Biochemist: The target is a thioredoxin domain-containing protein from Bacillota: MKKWMTVLLIISVLTLAACSKEPEVNQAENENQEEIMDETTTQESATTSQPEREVIMAPEFTLTSSTGEAISLSDYRGKIVFLNFWTTWCKYCLEEMPDFQEAYEKYGDDLQILLVNVTTDENTDRAGVINWYEQFDYTMPMVLDEDGDVTSQFTIPGYPTTYFIDRDGSVIAYYPGLMSTELIDEAMLEFK

The starting minibinder is: GMFFLKKILEYIRNGQLDEARDFLREKYGDGVSVERNDATHQVYVSVRPDDDPDEEPDIIYFPA

In silico complex, binder last:
Amino acid sequence: MKKWMTVLLIISVLTLAACSKEPEVNQAENENQEEIMDETTTQESATTSQPEREVIMAPEFTLTSSTGEAISLSDYRGKIVFLNFWTTWCKYCLEEMPDFQEAYEKYGDDLQILLVNVTTDENTDRAGVINWYEQFDYTMPMVLDEDGDVTSQFTIPGYPTTYFIDRDGSVIAYYPGLMSTELIDEAMLEFK
Amino acid sequence: GMFFLKKILEYIRNGQLDEARDFLREKYGDGVSVERNDATHQVYVSVRPDDDPDEEPDIIYFPA
Repeated sequence: MKKWMTVLLIISVLTLAACSKEPEVNQAENENQEEIMDETTTQESATTSQPEREVIMAPEFTLTSSTGEAISLSDYRGKIVFLNFWTTWCKYCLEEMPDFQEAYEKYGDDLQILLVNVTTDENTDRAGVINWYEQFDYTMPMVLDEDGDVTSQFTIPGYPTTYFIDRDGSVIAYYPGLMSTELIDEAMLEFK
Repeated sequence: GMFFLKKILEYIRNGQLDEARDFLREKYGDGVSVERNDATHQVYVSVRPDDDPDEEPDIIYFPA
């Protein structure tokens, strides 16, 4: 059974990576008319080819977990990390959690899953989120971004969004969609 | 599917978006697009299911 679900939210959060310039538009004419010097209205959606691309590292952070422990993303170097951004009102977030828990148990030493509650987008507070999460028997660590300082460093087009982070902390990709055991297994086969 | 993510990332790091697109189309058909968005510094891969034009495409994002 295929589940193709996409959440399209446009969130313009720039993470630093690098500076690329996209020059602009083709309109040229406004006033100041002297002689016509045609600005090239050439669309410059041309991306300048860079001589080399840097490895993009996931933003570092430390957040307090639902059990009161400080967790830093860098504590997980050596493992593949699924960094998952979620809210309690997000139906697909809840639907995928059993599959994440299954993968968390299955892949043990090779996979870490860290659930990041986007607390600034919740209708409740830290305690309400923890009470909600504790209704389940999940063992995945869950941290809360109560100030939004961590979430603002990631691009999150919608919920759920899962970042796939390599063993060295670099970003492989991110996916704003429902994960399943099948998709997780496919990813882990590639990540070895 | 989630196959090939590291291979696609490698194409992207080498500036080989056309090659990434060709590779994915061979695997998933012509409903694949690969586009760079310079404003957000990312490449996104969009896959539309072959037999359901009403379905939203599945989108995976890569740093660029």

All structures and binding outcomes here are computed predictions, not assay measurements.

The first trial puts glutamine in place of Leu9, which touches target Ile172 from the binder's first helix. Is it true that binding would be unaffected?

Structural biologist: No, predicted binding drops. Gln9 still touches Ile172 and hydrogen-bonds to the target's Val171 backbone, but the binder shifts. A polar amide probably suits this greasy spot less well. The starting design remains our reference for comparison.

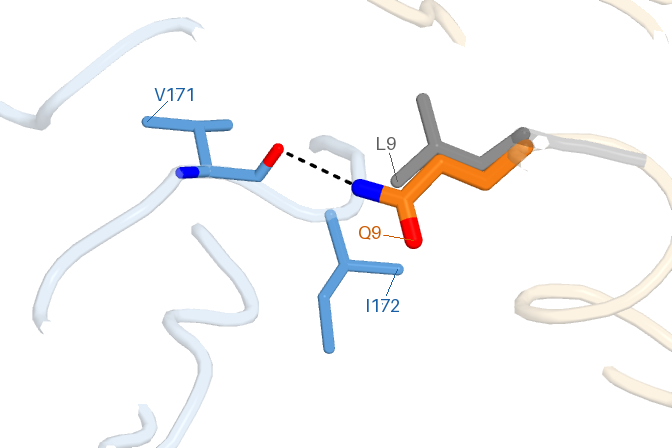
Glutamine in place of Leu9 near target Val171 and Ile172, with the old side chain gray, the new orange and the target blue. Here and below, any dashes link polar atoms that lie close in one sampled model; the text follows the consensus of the predictions, so the two can differ.

Biochemist: Take asparagine in place of Phe4 and methionine in place of Pro63. In the binder's opening loop, Phe4 makes a backbone hydrogen bond to target Glu190; on its third strand, Pro63 touches target Ile56 and Val171. Help or hurt?

Structural biologist: The pair helps predicted binding greatly and becomes the reference. Asn4's backbone bonds to target Glu186. Met63 keeps proline's partners, reaches target Tyr174 and pairs backbones with target Ile172. Proline lacks a backbone NH, so replacing it may improve strand pairing, though neither swap is isolated.

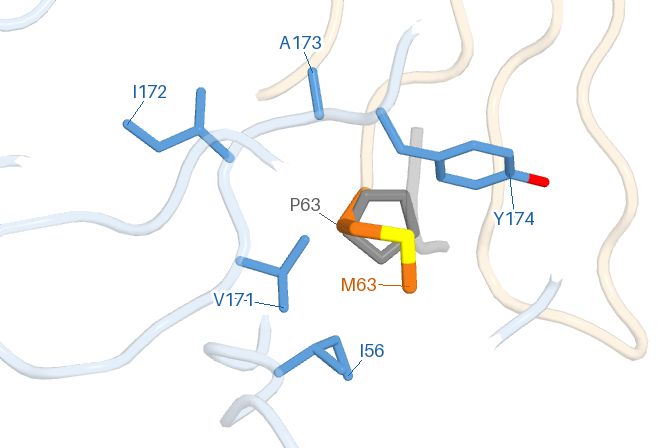
Methionine in place of Pro63, with target Ile56 and Val171 through Tyr174.

Biochemist: Binder Phe3 rests against target Tyr175, and binder Lys6 against target Glu190. Do leucine in place of Phe3 and serine in place of Lys6 make it stickier?

Structural biologist: No, far less sticky in the prediction. Ser6 hydrogen-bonds to Glu190, but Leu3 leaves Tyr175 and only grazes target Glu186. Losing the aromatic contact may matter, though either swap could be responsible.

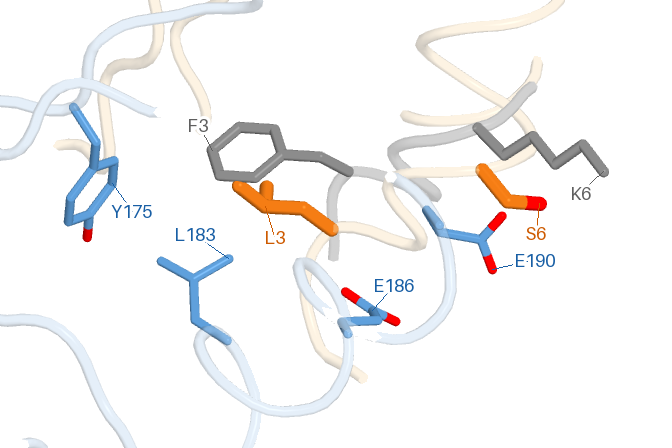
Leucine in place of Phe3 and serine in place of Lys6, with target Tyr175, Leu183, Glu186 and Glu190.

Biochemist: Consider arginine in place of His41, which has no steady target partner on the binder's second strand. Does it raise, lower or preserve binding?

Structural biologist: It raises predicted binding and joins the reference. Arg41 lies against target Glu54 and Ile56, forming a salt bridge with Glu54 and a hydrogen bond to its backbone. Length and positive charge likely suit this target loop.

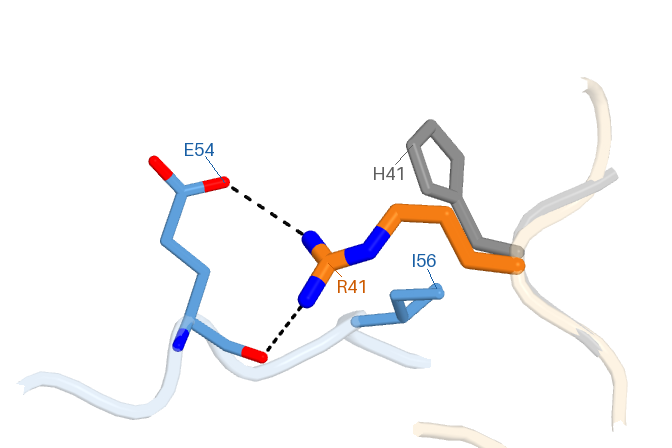
Arginine in place of His41, with target Glu54 and Ile56.

Biochemist: Now serine in place of Asn4, phenylalanine in place of Lys6 and methionine in place of Phe62. The old residues contact target Glu186, Glu190 and Ala173, respectively. Good idea or bad?

Structural biologist: Bad; computed binding drops sharply. The binder cannot be placed reliably, so contacts cannot explain the loss.

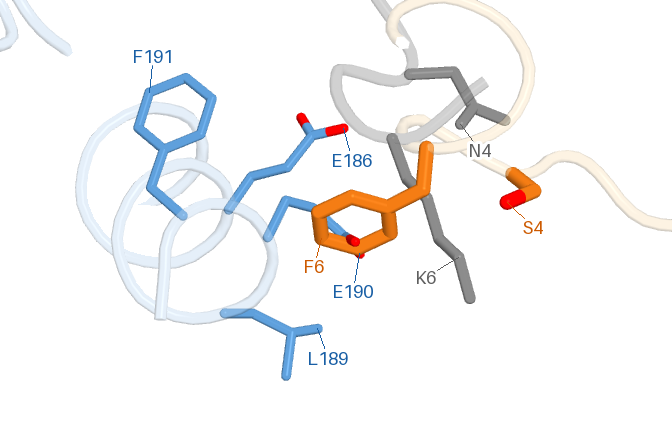
Phenylalanine in place of Lys6 and serine in place of Asn4, overlaid on the reference pose near target Glu186, Glu190 and Phe191.

Biochemist: On the binder's third strand, Tyr61 touches target Tyr174 and Pro176 and pairs backbones with Tyr174. How is binding affected by alanine in place of Tyr61?

Structural biologist: Very negatively, by prediction. Ala61 keeps the Tyr174 contact and backbone bond but loses Pro176, and the binder shifts. The ring probably braces the paired strands as a methyl cannot.

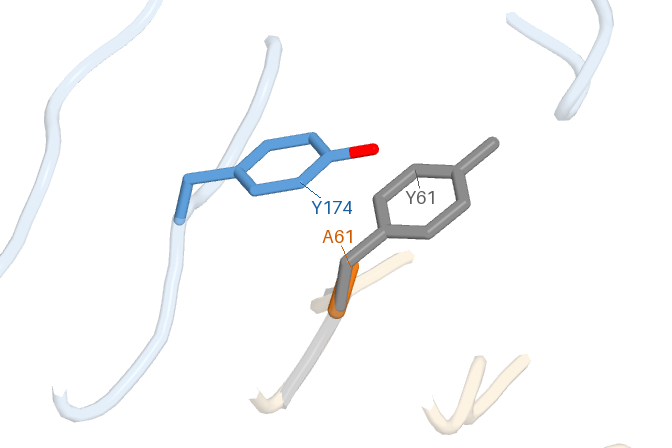
Alanine in place of Tyr61, with target Tyr174.

Biochemist: Is it true that aspartate in place of Phe3, the neighbor of target Tyr175, would leave binding unaffected?

Structural biologist: No, predicted binding falls steeply, with no trustworthy pose to inspect. Plausibly, a negative charge is a poor substitute for a ring so near the target's acidic helix.

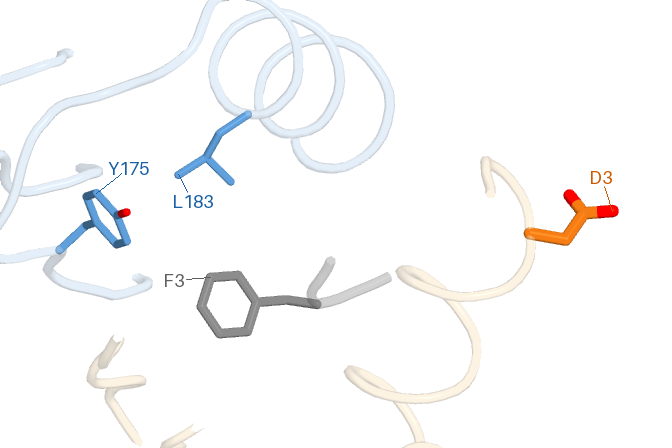
Aspartate in place of Phe3, overlaid on the reference pose near target Tyr175 and Leu183.

Biochemist: Do histidine in place of Asn4 and threonine in place of Ile8 help or hurt? Asn4's backbone bonds to target Glu186, while Ile8, in the binder's helix, has no consistent target contact.

Structural biologist: Neither; modelled binding is about the same, and the reference stays. His4 just brushes Glu186, and Thr8 finds no steady partner. Neither side chain seems central to the interface.

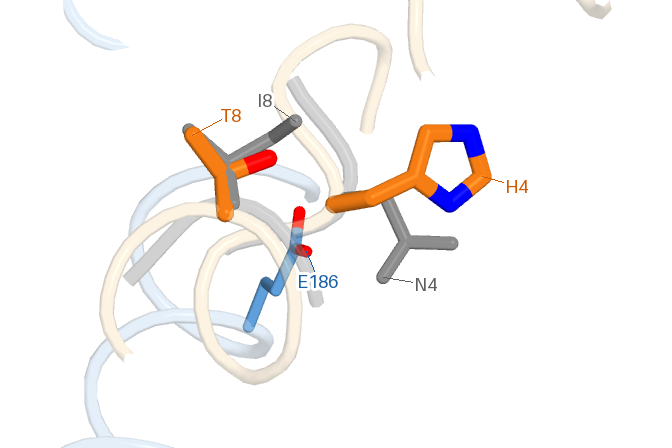
Histidine in place of Asn4 and threonine in place of Ile8, with target Glu186.

Biochemist: Does tyrosine in place of Lys6, which leans on target Glu190, make the binder stickier?

Structural biologist: No, it is predicted to be about equally sticky, so lysine stays. Tyr6 adds target Phe191, and binder Phe3 gains contacts as the pose moves, but binder Leu5 loses target Leu183 and Glu186. These changes may cancel.

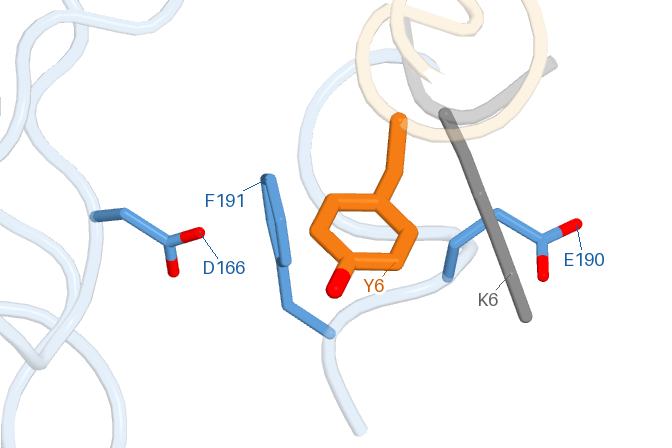
Tyrosine in place of Lys6, with target Asp166, Glu190 and Phe191.

Biochemist: Consider histidine in place of Arg13, lysine in place of Arg41 and glutamine in place of Tyr61. From the binder's helix, Arg13 meets the like-charged target Arg53. Arg41 holds target Glu54 and Ile56, and Tyr61 target Tyr174 and Pro176. Is binding raised, lowered or preserved?

Structural biologist: Lowered greatly in the prediction, without a dependable pose to explain why. Losing the Tyr61 ring is one suspect, given the alanine trial.

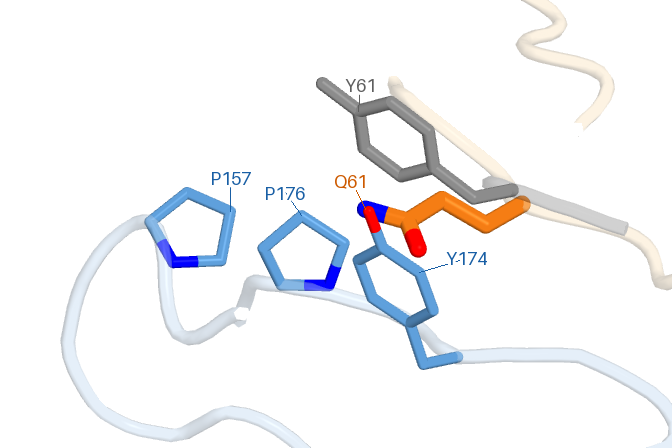
Glutamine in place of Tyr61, overlaid on the reference pose near target Pro157, Tyr174 and Pro176.

Biochemist: Valine in place of Ile59, which skims target Tyr175 and Pro176 from the binder's third strand: good idea or bad?

Structural biologist: Neither, really. Predicted binding holds steady, and isoleucine stays. Despite a shifted pose, Val59 skims the same residues, so the missing carbon probably contributes little.

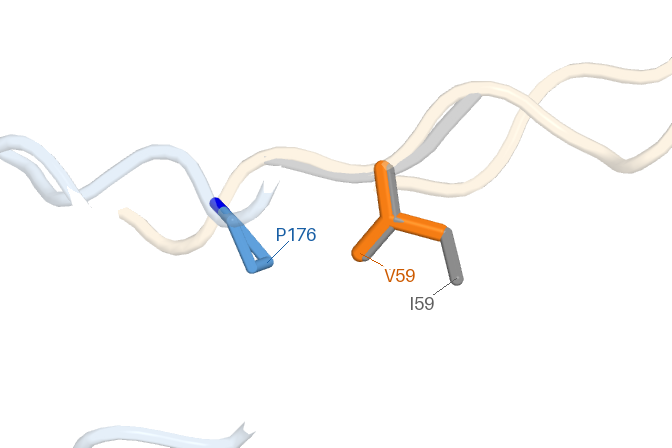
Valine in place of Ile59, with target Pro176.

Biochemist: How is binding affected by leucine in place of Phe3 with lysine in place of Arg41? Phe3 meets target Tyr175, and Arg41 target Glu54 and Ile56.

Structural biologist: Negatively, by a wide computed margin. Leu3's backbone bonds to target Glu186, but its Tyr175 contact is gone. Lys41 keeps the salt bridge while losing Ile56 and the bond to Glu54's backbone. Both could contribute, and Leu3 also features in an earlier large loss.

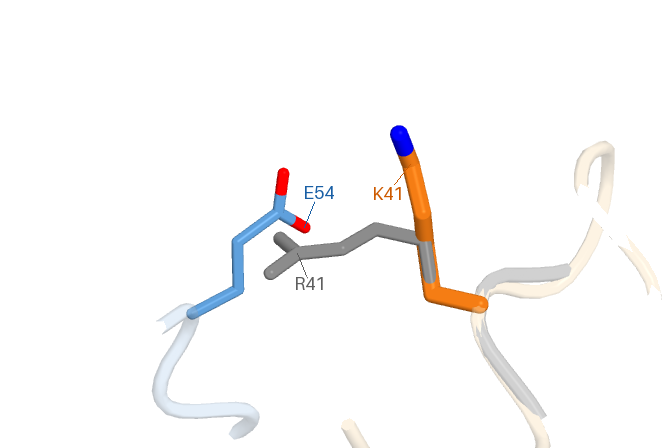
Lysine in place of Arg41, with target Glu54.

Biochemist: Next come histidine in place of Asn4, alanine in place of Ile12 and phenylalanine in place of Met63. Asn4 bonds to target Glu186, and helical Ile12 has no steady target partner. Met63 touches target Ile56, Val171 and Ile172. Would binding be unaffected?

Structural biologist: No, predicted binding rises, and all three swaps enter the reference. Phe63 keeps methionine's contacts and backbone pairing, adding target Tyr163, Ala173 and Tyr174. His4 retains the backbone bond, Ala12 stays uninvolved, and binder Arg41 loses its salt bridge. The broad ring probably fills the hydrophobic patch better, though its effect is not isolated.

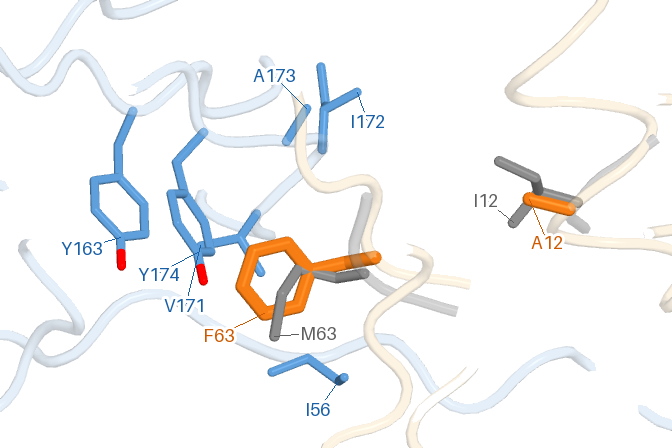
Phenylalanine in place of Met63 and alanine in place of Ile12, with target Ile56, Tyr163 and Val171 through Tyr174.

Biochemist: Do glutamine in place of Arg13, beside target Arg53, and valine in place of Phe63, on that patch, help or hurt?

Structural biologist: They hurt predicted binding badly. Gln13 still touches Arg53, without the like charge. Val63 keeps the backbone pairing but nestles against only target Ile56 and Val171, and the binder shifts. Reduced coverage is a likely cause, although Gln13 may contribute.

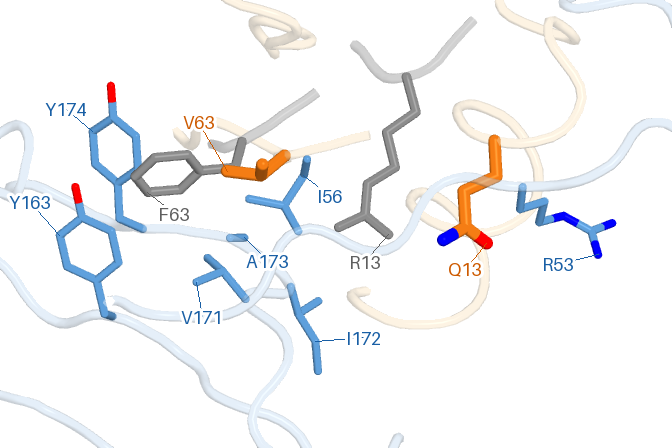
Valine in place of Phe63 and glutamine in place of Arg13, with target Arg53, Ile56, Tyr163 and Val171 through Tyr174.

Biochemist: Do glycine in place of Leu9 and phenylalanine in place of Tyr61 make it stickier? Leu9 touches target Ile172 and Phe191, and Tyr61 target Tyr174 and Pro176.

Structural biologist: No, it is expected to be far less sticky. Phe61 keeps tyrosine's contacts, whereas Gly9 hardly reaches Ile172 and loses Phe191. That suggests glycine, which can also loosen a helix, is the costlier swap, without proving it.

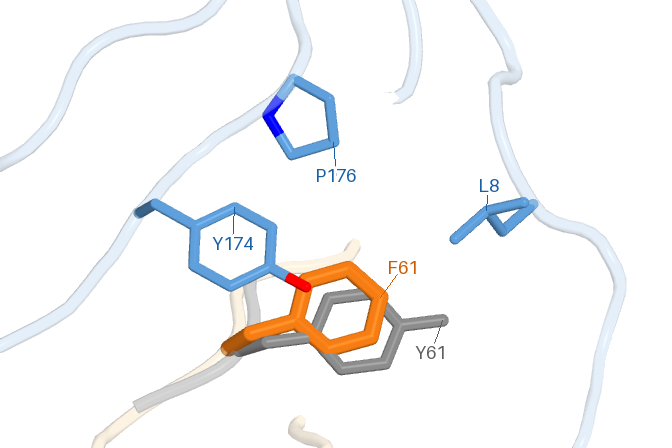
Phenylalanine in place of Tyr61, with target Leu8, Tyr174 and Pro176.

Biochemist: Which design comes out best overall?

Structural biologist: The one carrying His4, Ala12, Arg41 and Phe63, predicted to bind far better than the start: GMFHLKKILEYARNGQLDEARDFLREKYGDGVSVERNDATRQVYVSVRPDDDPDEEPDIIYFFA

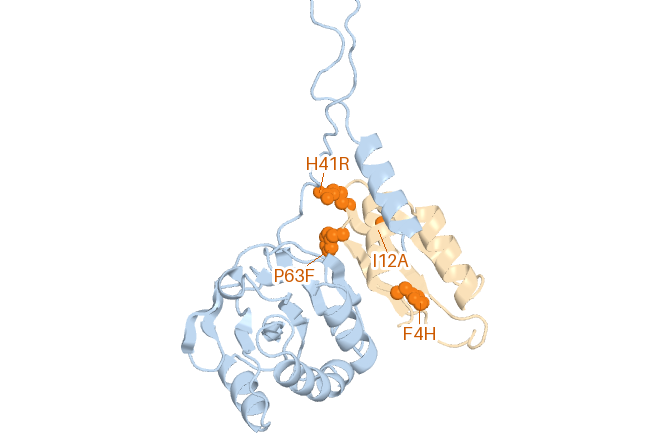
The final complex, target pale blue and binder pale orange, with side chains that differ from the start as orange spheres.

Biochemist: What does this target want from a binder?

Structural biologist: The predictions favor a strand that pairs with target Ile172 and Tyr174, bearing a ring at binder position 61 and a large hydrophobic side chain at 63, phenylalanine in the best design. They also favor binder Phe3 against target Tyr175, leucines at 5 and 9 on the hydrophobic surface around target Phe191, and arginine at 41 reaching target Glu54 and Ile56.

Binder positions 4, 6, 8, 12 and 59 appear to tolerate some change. The predictions argue against aspartate at 3, glutamine at 9 and alanine at 61. Less certainly, because they come with other swaps, they also disfavor leucine at 3, glycine at 9, lysine at 41 and valine at 63.